Q: The target is a thioesterase domain-containing protein, possibly just one domain of it: MNGEELHYGVTALPELYKEWSATGMVANIGTRIVEVAYGKLVLEANMTAEAHGFPTSRGPIVHGGAIATIADEALASVAFTHAEEGETTVTADLKVDFLRPAKPGRLVARATLRHRTKRLAFCETTVEQGDGNIVAEARAVIAYVKA

The starting binder is: GARVKGRADYDAKTKLLDLIAVLKPLDANGNVTPPDDLLYLNLPLDDVKVKDGKAKIKRKIDYPGKRYEIVFFVTIDGDSATAKVKVKELPPNQ

The two are predicted to dock like this:
């Protein structure tokens, strides 16, 4: 919106995701923004058996690597909502707890920036499938660096 | 408190509804204190309850030191959408 003094990262992130979704990992996972605010982010992706699956005797589940990928995207991007122009974010630490198997289909990551220092953000996310069933939880330390 | 401005955009090809609210925080004297805050939503229309071309979408948002409820009143008409937005400051969480 013209004339507003907005947080750079919140304003920039939706446009960056449009660019990022054209190639690479974001395109291959199929991640899109559902909601963004200062220190809050919701992402979704539609995981397929063919691209993101891991076979089991009871059918394919979503590979842990694909789940970790959407979690990392959510954690780094929620930190980016606090970024100033000329900054980018890098993941310094990522921990993922895989709680339940996920079936191919829609996954939703709900991320929050919990604590900010001058150079670091401490972020958390859930990864959910179907009516708030949590399939994973993750946390990260994200560093702000010059772009 | 805060003042709010909002807009909606609807892409009929992708069936995605974009909602933007820009919040202008107020100080104790009622003066606007920058920076402004932003809420952006990009929702598949299938996830939105639409009745007679209208929808009501609520979010509770925490900003540093403040808590808000933001309500979008959306009208969808063919290939377009408009929104009216209201904001309410909420009590702190217990």
């Amino acid at each position: 919106m013209n004339g507003e003094e907005l947080h750079y990262g919140v304003t920039a992130l939706p446009e960056l995701y449009k660019e990022w979704s054209a190639t690479g990992m974001v395109a291959n996972i199929g991640t899109r923004i559902v909601e963004v605010a200062y220190g809050k982010l919701v992402l979704e992706a539609n995981m397929t058996a063919e691209a993101h699956g891991f076979p089991t005797s009871r059918g394919p589940i979503v590979h842990g690597g694909a789940i970790a990928t959407i979690a990392d995207e959510a954690l780094a991007s929620v930190a980016f909502t606090h970024a100033e122009e000329g900054e980018t974010t890098v993941t310094a630490d990522l921990k993922v707890d895989f709680l339940r198997p996920a079936k191919p289909g829609r996954l939703v990551a709900r991320a929050t920036l919990r604590h900010r220092t001058k150079r670091l953000a401490f972020c958390e996310t859930t990864v959910e499938q179907g009516d708030g069933n949590i399939v994973a939880e993750a946390r990260a330390v994200i560093a702000y660096v010059k772009a | 408190g805060a003042r709010v401005k909002g807009r909606a955009d609807y892409d009929a090809k992708t069936k995605l509804l974009d909602l933007i609210a820009v919040l202008k925080p107020l100080d104790a004297n009622g003066n606007v204190t920058p920076p402004d805050d932003l809420l952006y939503l990009n929702l598949p229309l299938d996830d939105v309850k639409v009745k007679d071309g209208k929808a009501k979408i609520k979010r509770k948002i925490d900003y540093p030191g403040k808590r808000y409820e933001i309500v979008f009143f959306v009208t969808i008409d063919g290939d377009s959408a408009t929104a009216k937005v209201k904001v309410k400051e909420l009590p702190p969480n217990q």

Where do they meet?

A: The site spans the target's strand residues R32 to A37, nearby Y38, E44 and R106, its N-terminal loop, and helical V10, T11 and P14. A binder strand pairs with the target's through backbone hydrogen bonds, Y40 to target V36 and N42 to target V34. All structures and effects here come from a prediction model, not measurement, and real binding may differ.

Q: What would you expect L to K at position 16, I to L at 20 and L to Q at 39 to do to binding?

A: Probably weaken it greatly. Binder L16 grazes target R32, I20 rests on target M1 and L39 on target E35, but the mutant has no reliable pose. Making two strand leucines polar may disturb the fold or the interface.

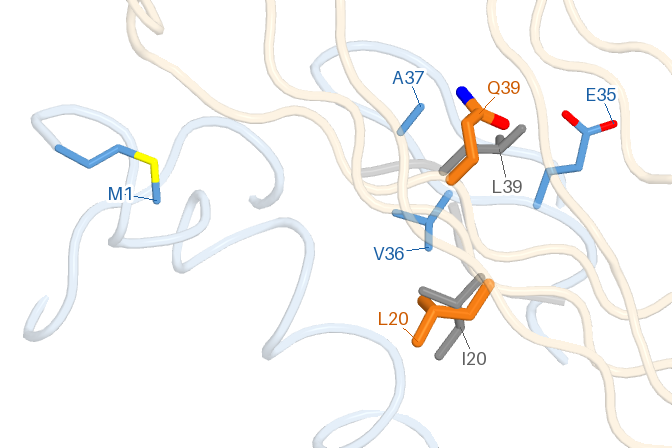
L to Q at 39 and I to L at 20 near target M1 and E35, with old side chains gray, new ones orange and the target blue. Only one of the repeated predictions is pictured each time, with dashes for its possible hydrogen bonds; the discussion ignores those that don't recur across predictions.

Q: What do V to R at position 22, P to R at 34 and P to A at 35 do to affinity?

A: They raise predicted affinity, and this becomes the best design so far. The old residues touch target M1, E4, E5 and H7; the new ones make no lasting contact. Binder D37 now reaches target T11, and Y63 target H7. Removing the prolines may let the loop resettle.

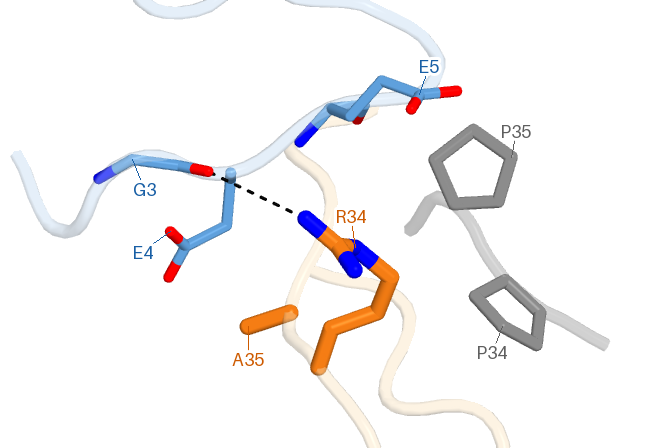
P to R at 34 and P to A at 35 near target E4 and E5, with the old binder overlaid on the new pose.

Q: If I introduce D to E at position 47, R to A at 59 and Y to R at 63, does binding go down?

A: Yes, predicted binding drops sharply, with no dependable pose. Binder D47 and R59 form salt bridges with target R106 and E35, and Y63 lies against target H7 and Y38. Losing a bridge and an aromatic ring together may be too much.

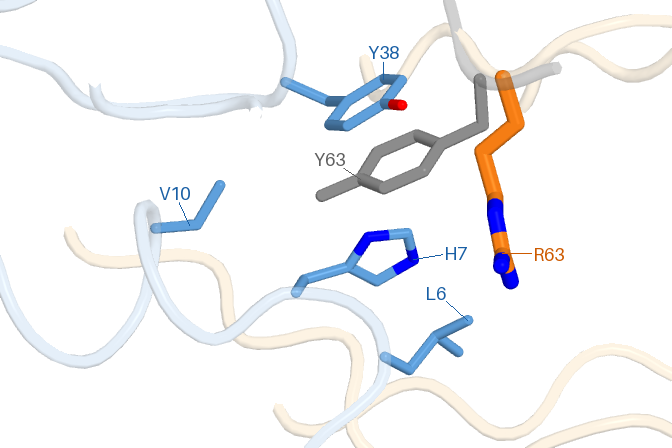
Y to R at 63 near target H7 and Y38, with the mutant overlaid on the earlier pose.

Q: What would you expect from L to I at position 39, Y to K at 40 and Y to I at 63?

A: Probably much weaker binding. Binder K40 keeps the backbone bond to target V36 but loses tyrosine's packing against target P14, I33 and V36, a nonpolar patch that likely suits lysine poorly. Position 39 shifts from target E35 to A37, and 63 loses target H7.

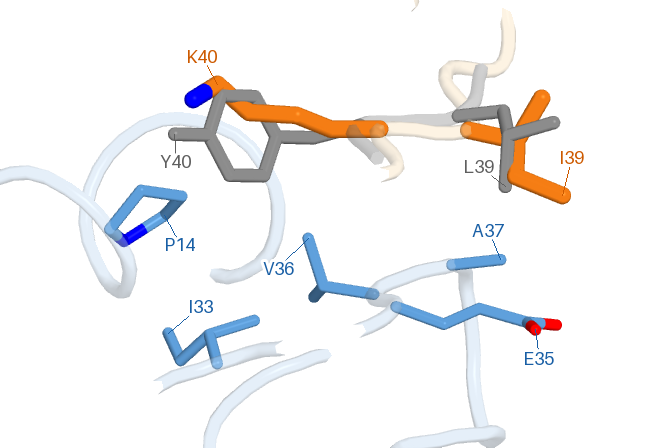
Y to K at 40 and L to I at 39 near target P14, I33, E35 and V36.

Q: What do R to S at position 34 and Y to F at 63 do to affinity?

A: They reduce it in the model. Neither residue at 34 holds the target. Binder F63 keeps target Y38 but loses H7, so the tyrosine hydroxyl may help.

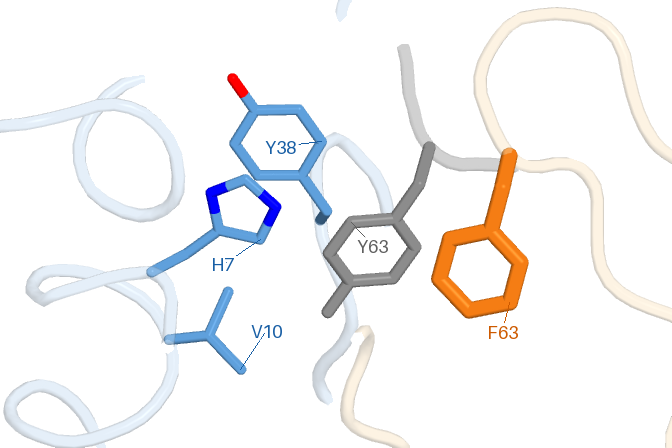
Y to F at 63 near target H7 and Y38.

Q: With R to G at position 34 and D to E at 47, does binding go down?

A: Yes, it is predicted to drop. Binder E47 keeps the bridge to target R106 but sits near the like-charged target E44. G34 only brushes target G3 and may loosen the loop.

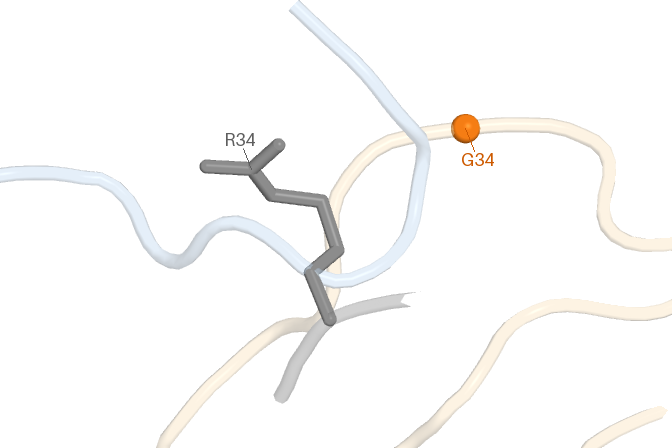
R to G at 34, with the old binder overlaid on the new pose and no target residue close enough to draw.

Q: How would you expect L to E at position 38 and Y to H at 63 to affect binding?

A: They probably weaken it. Binder L38 skims target V36 and A37, whereas E38 puts a charged side chain against nonpolar target V10. The smaller H63 loses both target H7 and Y38. Either could hurt.

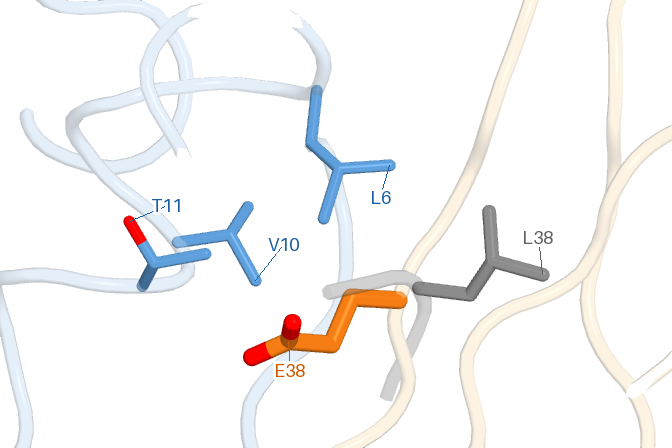
L to E at 38 near target L6, V10 and T11.

Q: What do R to A at position 34, D to T at 37 and P to E at 64 do to affinity?

A: They raise computed affinity, making this the best design so far. Binder 37 trades target T11 for glancing contacts, 64 leaves target Y38, and 34 stays free. The gain may be indirect: binder R22 and L38 now meet target L6 and V10, and D36 regains a backbone bond to target E5.

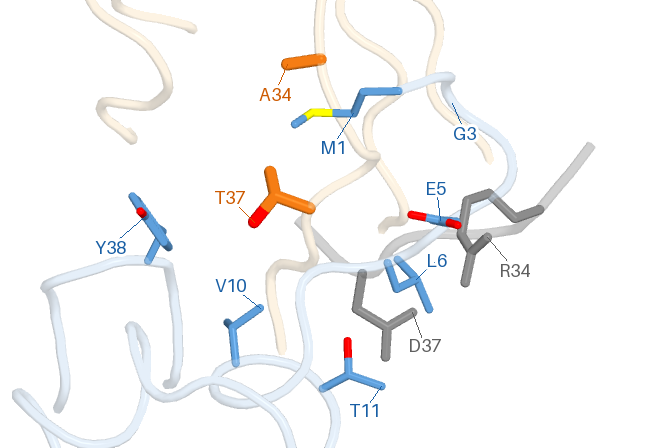
D to T at 37 and R to A at 34 near target E5, L6, V10 and T11.

Q: If I introduce A to V at position 35 and K to T at 84, does binding go down?

A: No, predicted binding goes up, and this is now the best design so far. Binder V35 sits against target E5 and H7, which alanine hardly reaches. Position 84 has no stable contact either way, so valine's bulk is the likelier cause, though the changes come together.

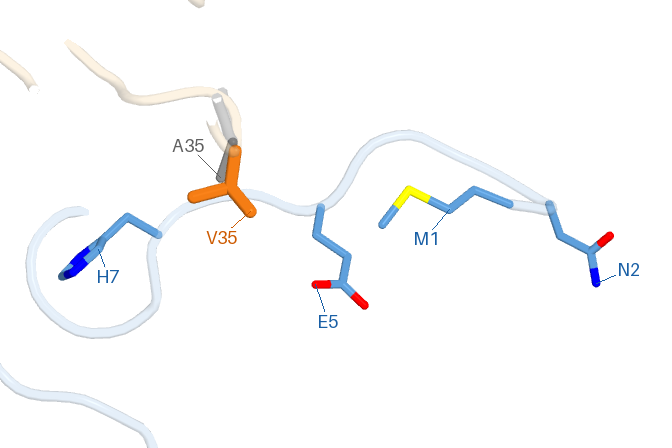
A to V at 35 near target E5 and H7.

Q: What would you expect from K to E at position 5, A to G at 34 and V to A at 35?

A: Probably weaker binding. Binder 5 stays off the target, G34 grazes target N2 and G3, and A35 still touches target E5 and H7. Binder Y63 gains a hydrogen bond to target H7, but D36 loses its backbone bond there, perhaps because the loop is more flexible.

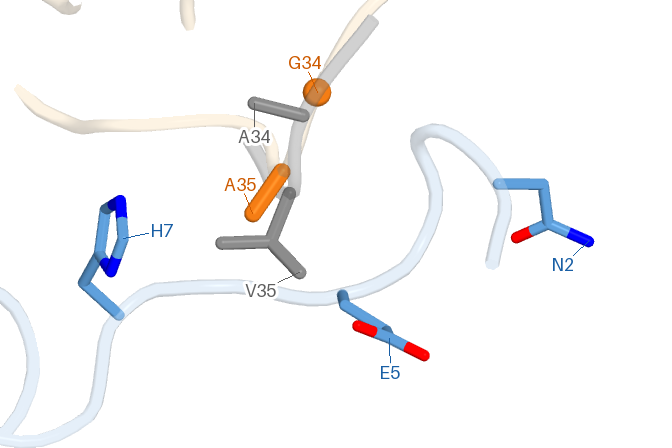
V to A at 35 and A to G at 34 near target N2, E5 and H7.

Q: What do R to H at position 22, V to K at 35 and T to W at 37 do to affinity?

A: They lower predicted affinity. Binder H22 keeps target L6 but lacks arginine's hydrogen bond to the target E4 backbone. K35 keeps valine's partners, and W37 reaches target A37. Binder K24 loses its salt bridge to target E4, and D36 its bond to target H7, suggesting a weaker hold on the target's loop.

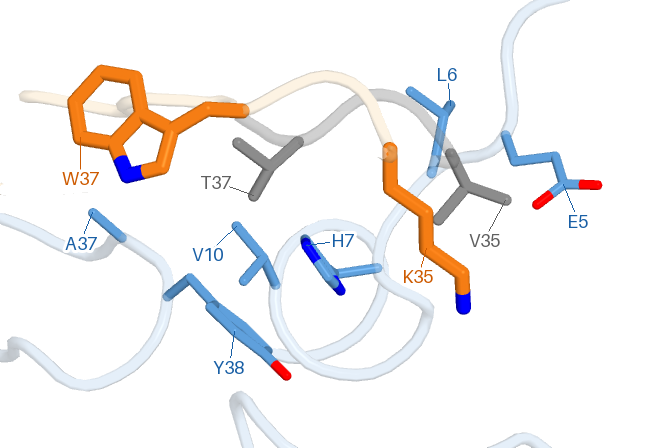
V to K at 35 and T to W at 37 near target E5, H7 and A37.

Q: With D to T at position 36 and T to N at 37, does binding go down?

A: No, it holds about steady in the model, so the best design so far stays. Binder T36 removes a like charge near target E4 and swaps backbone bonds for packing on target L6 and H7; N37 touches only lightly. Binder R22 and K24 let go of target E4, but R22 bridges to target E5 and V35 bonds to the target backbone. These trades may cancel.

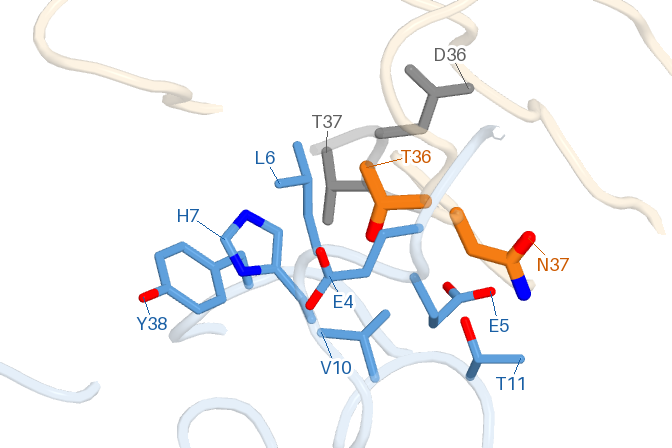
D to T at 36 and T to N at 37 near target E4, E5, L6 and H7.

Q: What would you expect from just A to G at position 34 and V to A at 35?

A: Probably weaker binding, so the earlier drop does not require the change at 5. Binder G34 grazes target M1, A35 keeps target E5 and H7, and Y63 bonds to target H7. The contacts do not explain the loss.

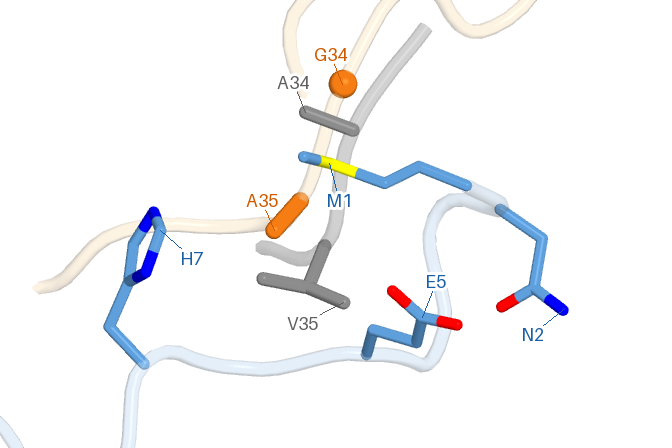
V to A at 35 and A to G at 34 near target M1, E5 and H7.

Q: What do A to G at position 34 and T to N at 37 do to affinity?

A: They reduce computed affinity. Binder N37 gains a hydrogen bond to the target Y38 backbone, G34 holds nothing, and D36 loses its bond to target H7. Every mutant with G34 fares worse, which points to glycine's flexibility, though it never appears alone.

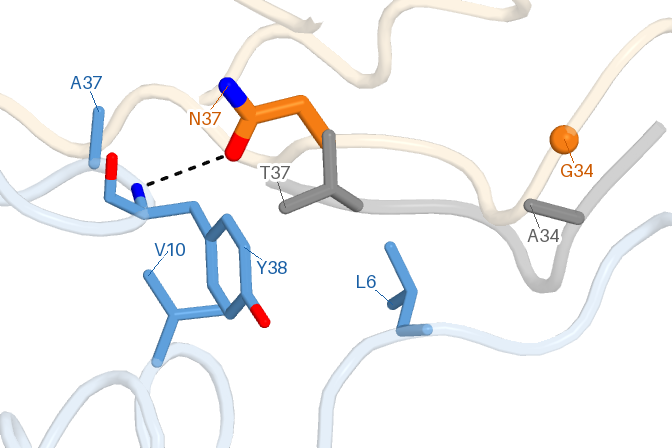
T to N at 37 and A to G at 34 near target V10 and Y38.

Q: If I introduce D to R at position 36 and Y to V at 40, does binding go down?

A: Yes, predicted binding falls steeply. Binder V40 keeps target P14 and V36 but no longer reaches I33, probably underfilling the patch. R36 rests on target L6 without the backbone bonds to target E5 and H7, and binder R22 and K24 lose target E4.

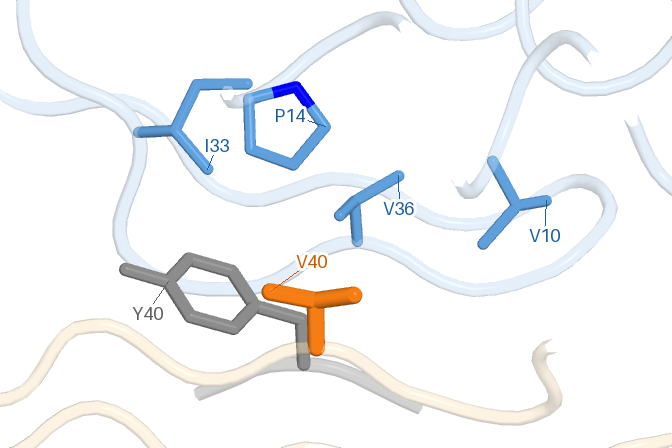
Y to V at 40 near target P14, I33 and V36.

Q: What would you expect from L to Y at position 41, P to F at 44 and I to K at 61?

A: Probably far weaker binding, with no trustworthy pose. Binder L41 lies against target E35, while P44 skims target R32, E44 and R106, and I61 skims target A37. Larger rings and a new charge may disrupt the strand pairing.

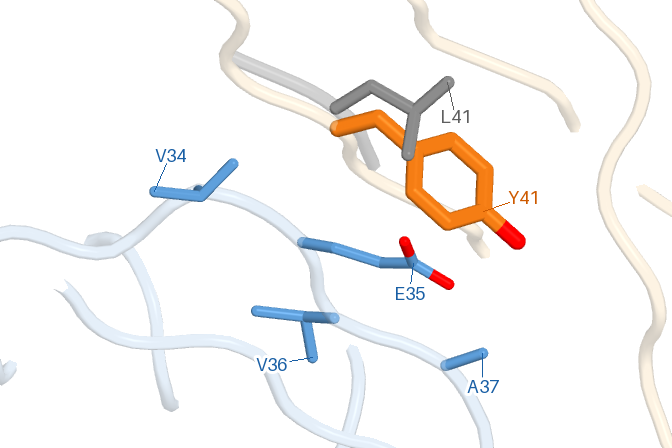
L to Y at 41 near target V34 to A37, with the mutant overlaid on the earlier pose.

Q: Which design is best overall?

A: The one that adds V35 and T84, keeping R22, A34, T37 and E64. It is predicted to bind far better than the start, with a confidently modelled interface: GARVKGRADYDAKTKLLDLIARLKPLDANGNVTAVDTLLYLNLPLDDVKVKDGKAKIKRKIDYEGKRYEIVFFVTIDGDSATATVKVKELPPNQ

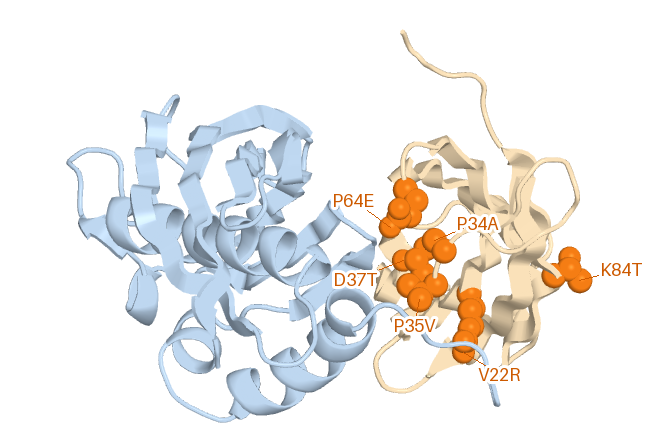
The final complex, with the target pale blue, the binder pale orange and side chains that differ from the start as orange spheres.

Q: What does this target want from a binder?

A: The predictions favor a strand paired with target V34 and V36, with a large aromatic at binder 40 covering target P14, I33 and V36. Around it they favor N42 bonding to target R32, leucine at 41 and arginine at 59 against target E35, aspartate at 47 for target R106, and tyrosine at 63 on target Y38.

For the target's acidic N-terminal loop, they favor basic residues at binder 22 and 24, valine at 35 and backbone hydrogen bonds from this binder loop. They disfavor glycine at 34, small or charged residues at 40, replacing Y63, and polar or bulkier substitutes for the strand leucines. Since the changes all come in groups, each single-position preference is an inference.